User: How does this starting minibinder sit on its target, a bacterial alpha/beta hydrolase?

Target: MKNASSVLRPSSTRDTGIELPEPASLIQATSDEDTVIHVRRHGNPAGPRVVLSHGNGLAIDAYYPFWSLLLDEFDVLVFDLRSHGWNDRGSLREHTVVSFVRDHDAVLKAIGDRWGNKPVIGLYHSVACLAPLLSEELSTHYAGLVLFDPPIARRLKPTFQAFEEAITKAERGIRRRAHRFDSIEQFVELLGFVPMFRNLVSGGRELIAQTTLQPLADDMGYELRCPPEYEAQIAAYAGVLAVMVDYTTLERPVKVLGADPTMPSAYLPATHVSDFVTVDYDFLPETTHFLQLEQPDACRDVVIEFLRERNLV

Starting binder: MGEHNFEEAWRIFFRLLMELSDEQFARLDASVTRKKYIRLGEKFFRYAGDPEKLEEFIRKFFNQ

Folding the sequences together gives this model.
Amino acid sequence: MKNASSVLRPSSTRDTGIELPEPASLIQATSDEDTVIHVRRHGNPAGPRVVLSHGNGLAIDAYYPFWSLLLDEFDVLVFDLRSHGWNDRGSLREHTVVSFVRDHDAVLKAIGDRWGNKPVIGLYHSVACLAPLLSEELSTHYAGLVLFDPPIARRLKPTFQAFEEAITKAERGIRRRAHRFDSIEQFVELLGFVPMFRNLVSGGRELIAQTTLQPLADDMGYELRCPPEYEAQIAAYAGVLAVMVDYTTLERPVKVLGADPTMPSAYLPATHVSDFVTVDYDFLPETTHFLQLEQPDACRDVVIEFLRERNLV
Amino acid sequence: MGEHNFEEAWRIFFRLLMELSDEQFARLDASVTRKKYIRLGEKFFRYAGDPEKLEEFIRKFFNQ
Repeated sequence: MKNASSVLRPSSTRDTGIELPEPASLIQATSDEDTVIHVRRHGNPAGPRVVLSHGNGLAIDAYYPFWSLLLDEFDVLVFDLRSHGWNDRGSLREHTVVSFVRDHDAVLKAIGDRWGNKPVIGLYHSVACLAPLLSEELSTHYAGLVLFDPPIARRLKPTFQAFEEAITKAERGIRRRAHRFDSIEQFVELLGFVPMFRNLVSGGRELIAQTTLQPLADDMGYELRCPPEYEAQIAAYAGVLAVMVDYTTLERPVKVLGADPTMPSAYLPATHVSDFVTVDYDFLPETTHFLQLEQPDACRDVVIEFLRERNLV
Repeated sequence: MGEHNFEEAWRIFFRLLMELSDEQFARLDASVTRKKYIRLGEKFFRYAGDPEKLEEFIRKFFNQ
């Protein structure tokens, strides 16, 4: 008898050298009418609980080199954003950061309803960070957050222009991407020409391809699970909301771990968030925006250190 | 609904944001809540195809 994970897992056939685990259990969180977000439980159910989601256009299973390091000690819960990974493609009309916040709240509620309440640490990357940050229920959901390279700006007028320019470049680049490919290998080769994907752990580009592509019917090739138009819409939308986030009013401990601001592929040109004196901020030298996929061990160590310093484990 | 021109929409947003004086920005910053951020997001998306309505909304939002 097949378990539910084998039916829902993306069907990419590329061998990555990385073997994704079967979830111990899974549930469905219902958000908007007809929108279902699959939530998967891994790791140690007796341990402290972490909840993870991924950056724009990716999938949470692409982050397995990072969250695999948590499985022995943590109750690990992962979910994909709508129209990504294990989730069905929703409408472009509803593909908004507001919808991501609504989905996030539904996921956290479903987790508590199904598996009980205990303190939760959120571990979010990039645009997914906006969901907990904009949730009116942040302090109810979380005991703490670790945010990896979130789309934030210093709240100073000179940095807004640089942020606007970065978002324009990102949106234009995303919209020009092909969304269909003849083979997994073609896509992996294309990723190798993108500067932000050169420093991934061994097997990282292949894992991205495995987790973000789905086969087309009749062996007609592959397509992105999250189409470029969807990703571009989120990039522009998130930019507007990111400049308004105020970290000084958060009611829970938050650690921000940024990419190296001196790297030419940095997504957030105003990454010197140390100017936000109330934010617990650090960066990982020699990483790009995809730091969890480049230096997963270092990212895990920062999570552990933060949790110990704040007595959250 | 189809594709919106978000590049034009968010350029309008940033232009208006950069036009605020330091005092206007400080008042905006002190007054904005997560609920207001969500409303901004909803209207930004809704008006992305209508620059005149978008600019009118953003000016009102910045003057709260």

Reply: The binder's first helix lays Phe13, Phe14 and Leu17 on a hydrophobic patch around target Phe160, Val240 and Val243, with Trp10 beside target Glu164. Its third helix runs from Arg34, at target Leu134, to Phe45, at target Arg93. All structures and binding outcomes here are computed, not observed. Each round modifies the template, meaning the best design so far.

User: Up, down or flat: binding after Glu42→Leu?

Reply: Down, by prediction. Glu42, in the third helix, rests against target Val98. Leucine might seem a natural partner for valine, but the variant cannot be placed reliably, so contacts offer no explanation.

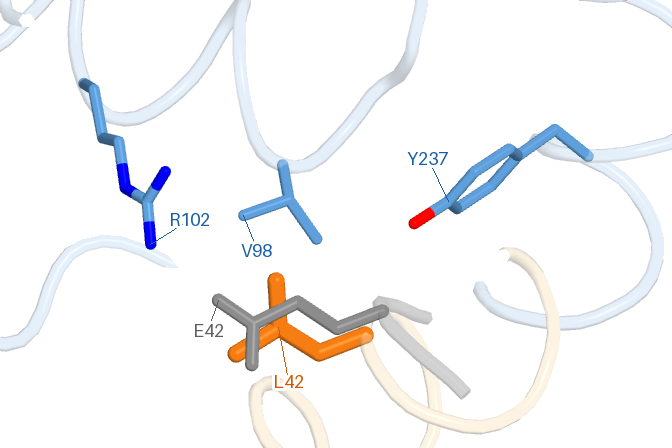
Glu42→Leu near target Val98 and Arg102, with the old side chain gray, the new one orange and target residues blue. Throughout, dashed lines are the polar contacts of just the one model drawn; the text counts only contacts that most of the models share.

User: With Phe45→Asn, does the binder become less sticky?

Reply: No, it is predicted to be stickier, and becomes the template. The ring touches target Arg93, Thr96 and Tyr237, whereas asparagine keeps only Thr96. Elsewhere, binder His4 reaches target Arg93, and binder Arg34 gains a salt bridge to Glu251. A small polar residue may let the binder settle better.

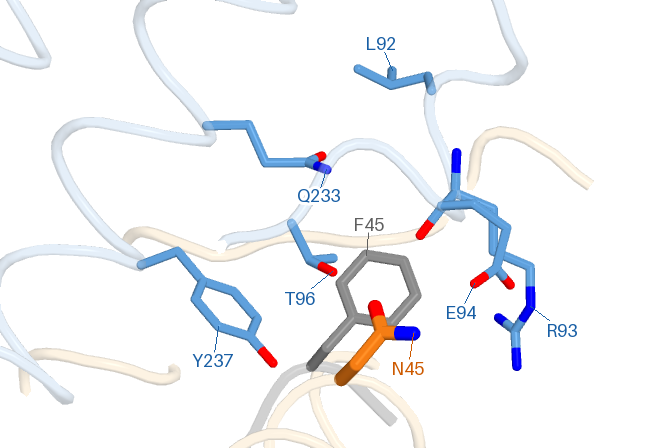
Phe45→Asn near target Arg93, Thr96 and Tyr237.

User: Where does Trp10→Lys stand relative to the template?

Reply: Ahead in predicted binding, so it is carried forward. Tryptophan lies against target Glu164 and Glu171 without balancing their charge. Lysine forms salt bridges with both and hydrogen-bonds to Thr168, while still touching Ile167 and Ala236. This charge matching probably explains the gain.

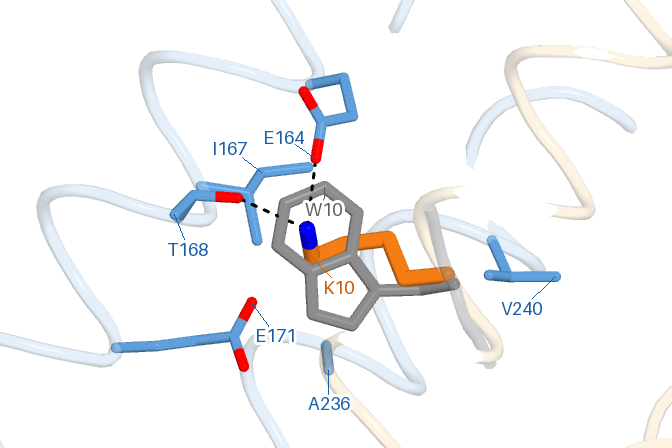
Trp10→Lys near target Glu164, Thr168 and Glu171.

User: Is Ile38→Ala likely to harm binding?

Reply: Yes, it is expected to be harmful. Isoleucine reaches from the third helix to target Val98 and Val101, while alanine makes no lasting contact. Binder Arg34 also loses its hydrogen bonds to the target backbone. Hydrophobic bulk seems to help seat this helix.

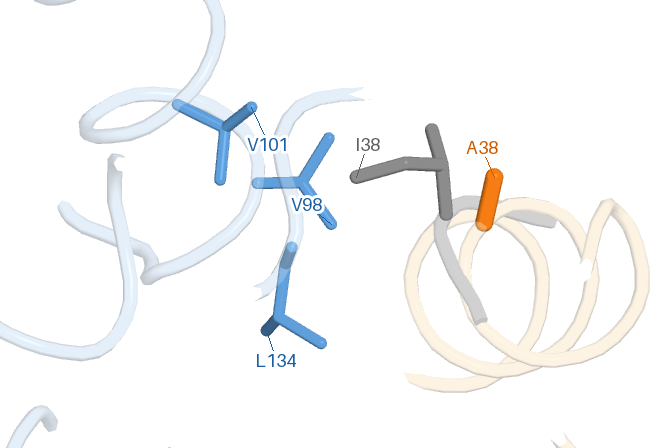
Ile38→Ala near target Val98, Val101 and Leu134.

User: Does Asp29→Tyr favour or disfavour binding?

Reply: Neither, in the predictions, so the template stays. This second-helix aspartate forms a salt bridge with target Arg155. Tyrosine instead leans on Arg155, Val243 and Met244 and hydrogen-bonds to the Val243 backbone, plausibly an even trade.

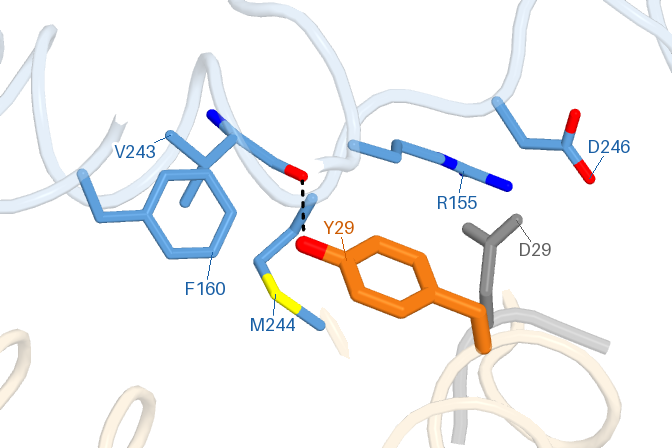
Asp29→Tyr near target Arg155, Val243 and Met244.

User: Verdict on Arg34→Leu?

Reply: Detrimental, as modelled. Arginine hydrogen-bonds to the backbone of target Leu133 and Ser135 and pairs with Glu251. Leucine only touches Leu134 and Glu136, which apparently does not compensate in this template.

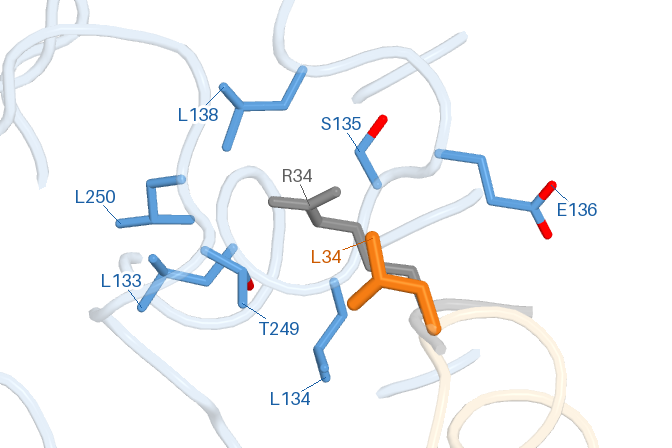
Arg34→Leu near target Leu133, Leu134, Ser135 and Glu136.

User: Up, down or flat after Leu17→Tyr?

Reply: Predicted binding goes down. Both side chains meet target Phe160, so the local contacts leave this unexplained. Further along the first helix, Glu7 loses its salt bridge to target Arg175, perhaps because the larger ring shifts the helix.

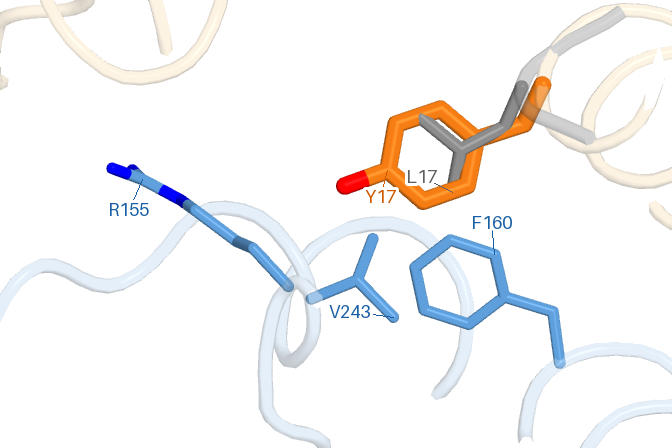
Leu17→Tyr near target Arg155, Phe160 and Val243.

User: Does Phe61→Val make the binder less sticky?

Reply: Yes, far less sticky by prediction. Phe61 extends from the fourth helix to target Met244, a contact valine cannot sustain, and binder Leu40 loses target Leu241. So large a drop suggests that the ring may also support the binder's own fold.

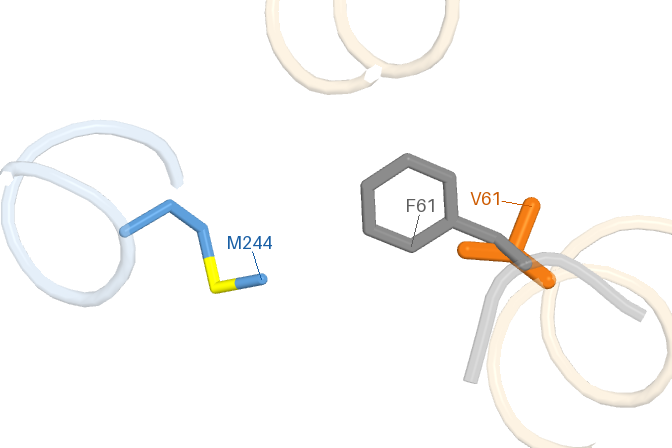
Phe61→Val near target Met244.

User: Where does Phe13→Tyr together with Glu42→Asp stand?

Reply: Level with the template in computed binding, so neither is kept. Either ring at position 13 touches target Val240, and either acid at 42 forms a salt bridge with target Arg102. Both substitutions preserve the basic chemistry, though this round does not separate their effects.

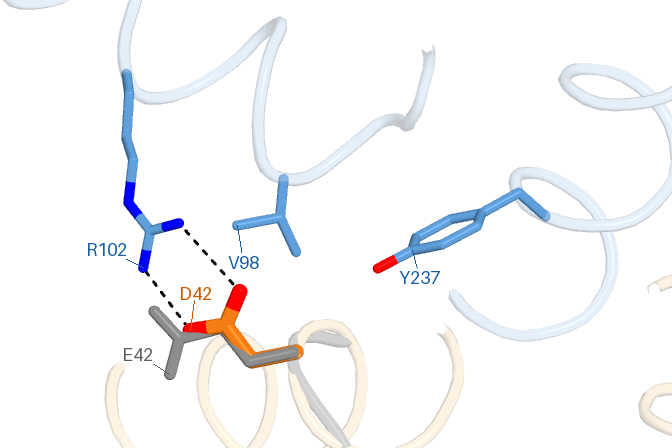
Glu42→Asp near target Val98, Arg102 and Tyr237.

User: Is Phe44→Leu likely to be harmful?

Reply: No, it is predicted to help, and joins the template. The third-helix ring contacts target Tyr237 and Val240, while leucine only grazes Val240. Meanwhile, binder Phe6 meets target Ala236, and binder Arg46 gains a backbone hydrogen bond to Arg93. Less bulk may let other residues fit better.

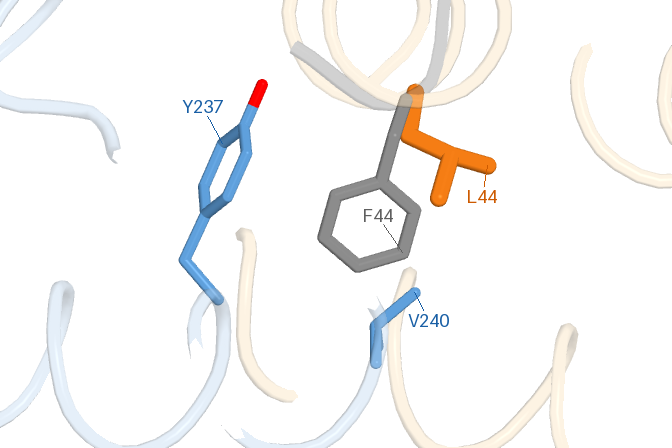
Phe44→Leu near target Tyr237 and Val240.

User: Comment on whether Tyr37→Ile with Asn45→Ser favours binding.

Reply: The pair makes no clear predicted difference and is not kept. In the third helix, isoleucine gives up tyrosine's hydrogen bond to the target Met244 backbone but adds contact with Leu241. Serine loses asparagine's hydrogen bond to the target Arg93 backbone and only brushes that area. Gains and losses may cancel.

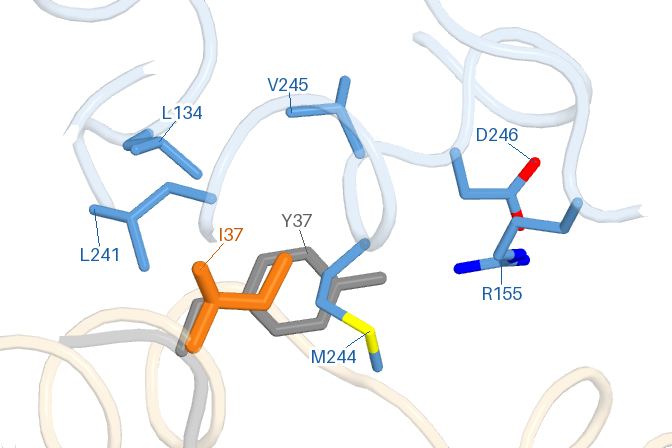
Tyr37→Ile near target Leu134, Leu241 and Met244.

User: Verdict on Asp22→Glu?

Reply: Neutral, as computed. Asp22, in the second helix, forms a salt bridge with target Lys157, while the longer glutamate merely touches it. That bridge seems to contribute little.

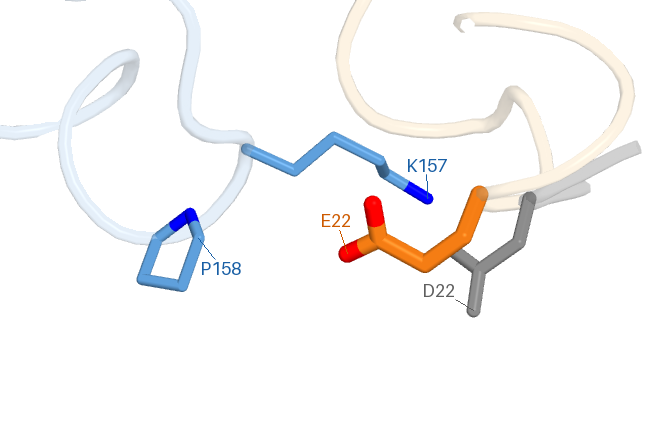
Asp22→Glu near target Lys157 and Pro158.

User: Up, down or flat after Arg34→Val?

Reply: Flat in the predictions, so arginine stays. Valine sits against target Leu134, Ser135 and Glu136, without arginine's bonds to Leu133 and Glu251. Losing polar bonds therefore cannot fully explain the earlier leucine result; side-chain shape or the changed template may matter.

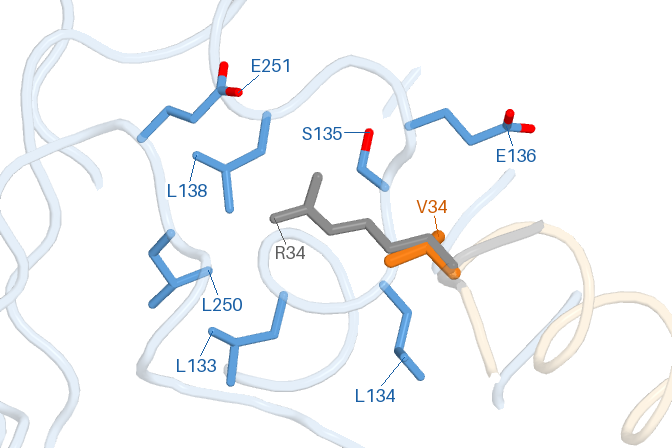
Arg34→Val near target Leu134, Ser135, Glu136 and Glu251.

User: With His4→Thr, is the binder less sticky?

Reply: Yes, less sticky as modelled. His4, in the loop before the first helix, rests on target Arg93. Threonine meets target Arg175 instead, and binder Arg46 loses its backbone hydrogen bond to Arg93. Histidine may help position this end of the binder.

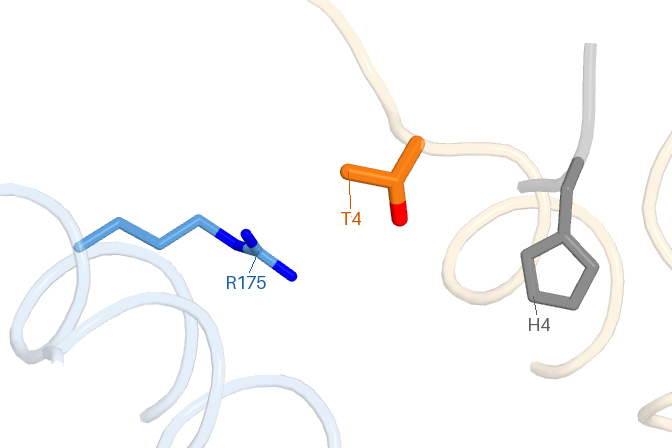
His4→Thr near target Arg175, with the old binder laid onto the new pose.

User: Where does Phe14→Ser stand?

Reply: Far behind the template in predicted binding. The ring nestles among target Phe160, Phe163, Glu164, Gly239, Val240 and Val243. Small, polar serine retains only Phe160 and Glu164, probably leaving a hydrophobic pocket unfilled.

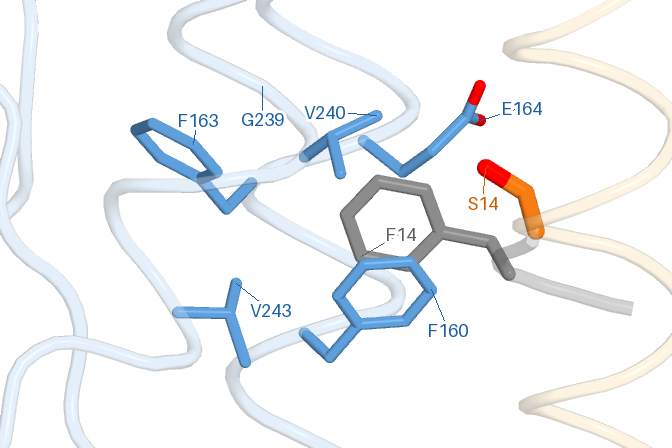
Phe14→Ser near target Phe160, Phe163, Val240 and Val243.

User: Is Phe6→Pro with Tyr37→Ile likely to be harmful?

Reply: No, the pair is predicted to be beneficial, and both enter the template. Position 6 keeps target Tyr237 and exchanges Ala236 for Gln233; it lies at the start of the first helix, where proline is usually tolerated. Binder His4 gains hydrogen bonds to target Gln233 and Tyr237. Ile37 again trades the hydrogen bond to target Met244 for contact with Leu241. Neither substitution appears alone, so the credit belongs to the pair.

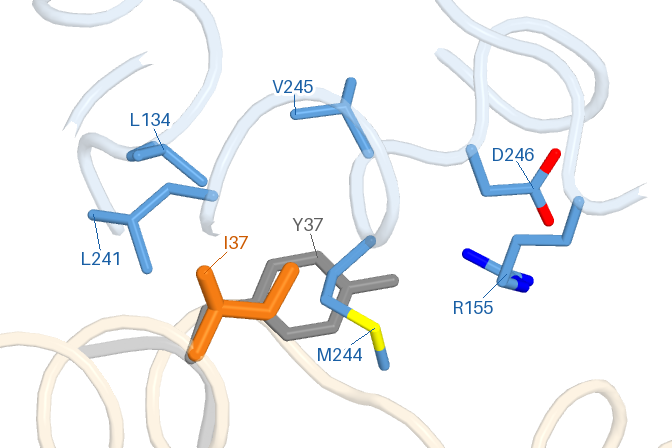
Tyr37→Ile near target Leu134, Leu241 and Met244.

User: Does Asp22→Pro favour or disfavour binding?

Reply: Neither, by prediction, so aspartate stays. In this template it only skims target Lys157, leaving little to lose. Proline has no persistent target contact, while the backbone of binder Met18 picks up a hydrogen bond to that lysine.

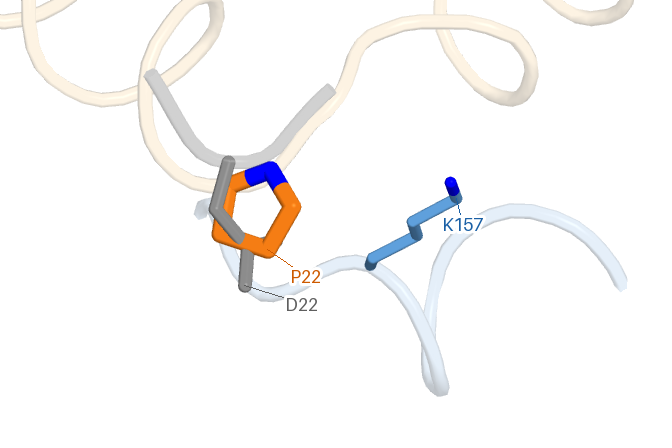
Asp22→Pro near target Lys157.

User: Which design comes out best overall?

Reply: The one carrying Phe6→Pro, Trp10→Lys, Tyr37→Ile, Phe44→Leu and Phe45→Asn. Its predicted binding is far better than the start's, and its interface is modelled with confidence.

Its sequence: MGEHNPEEAKRIFFRLLMELSDEQFARLDASVTRKKIIRLGEKLNRYAGDPEKLEEFIRKFFNQ

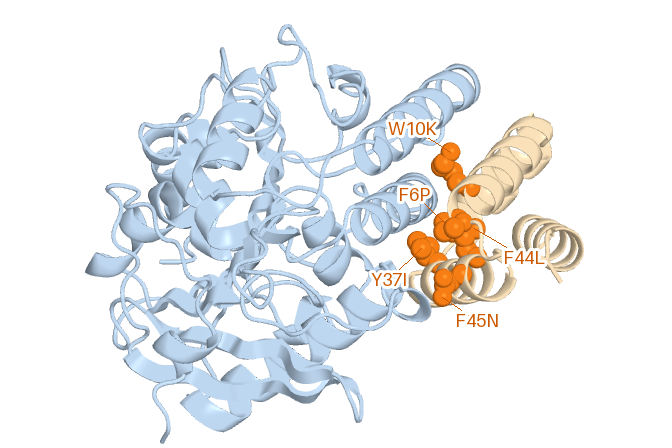
The whole final complex, with the target pale blue, the binder pale orange and side chains that differ from the start as orange spheres.

User: What does this target want from a binder?

Reply: The predictions favour a well-filled hydrophobic centre: aromatic Phe14 against target Phe163, Val240 and Val243, Phe61 against target Met244, and aliphatic Ile38 against target Val98 and Val101. Beside it, they favour a positive side chain at binder position 10, between target Glu164 and Glu171.

Near target Arg93 and Tyr237, they prefer histidine at binder position 4, and leucine at 44 and asparagine at 45 over phenylalanines. Pro6 and Ile37 are favoured together, while positions 22 and 29 tolerate the substitutions tried.

They argue most strongly against shrinking binder Phe14 or Phe61, and also against threonine at 4, tyrosine at 17, alanine at 38, and leucine at 34 or 42.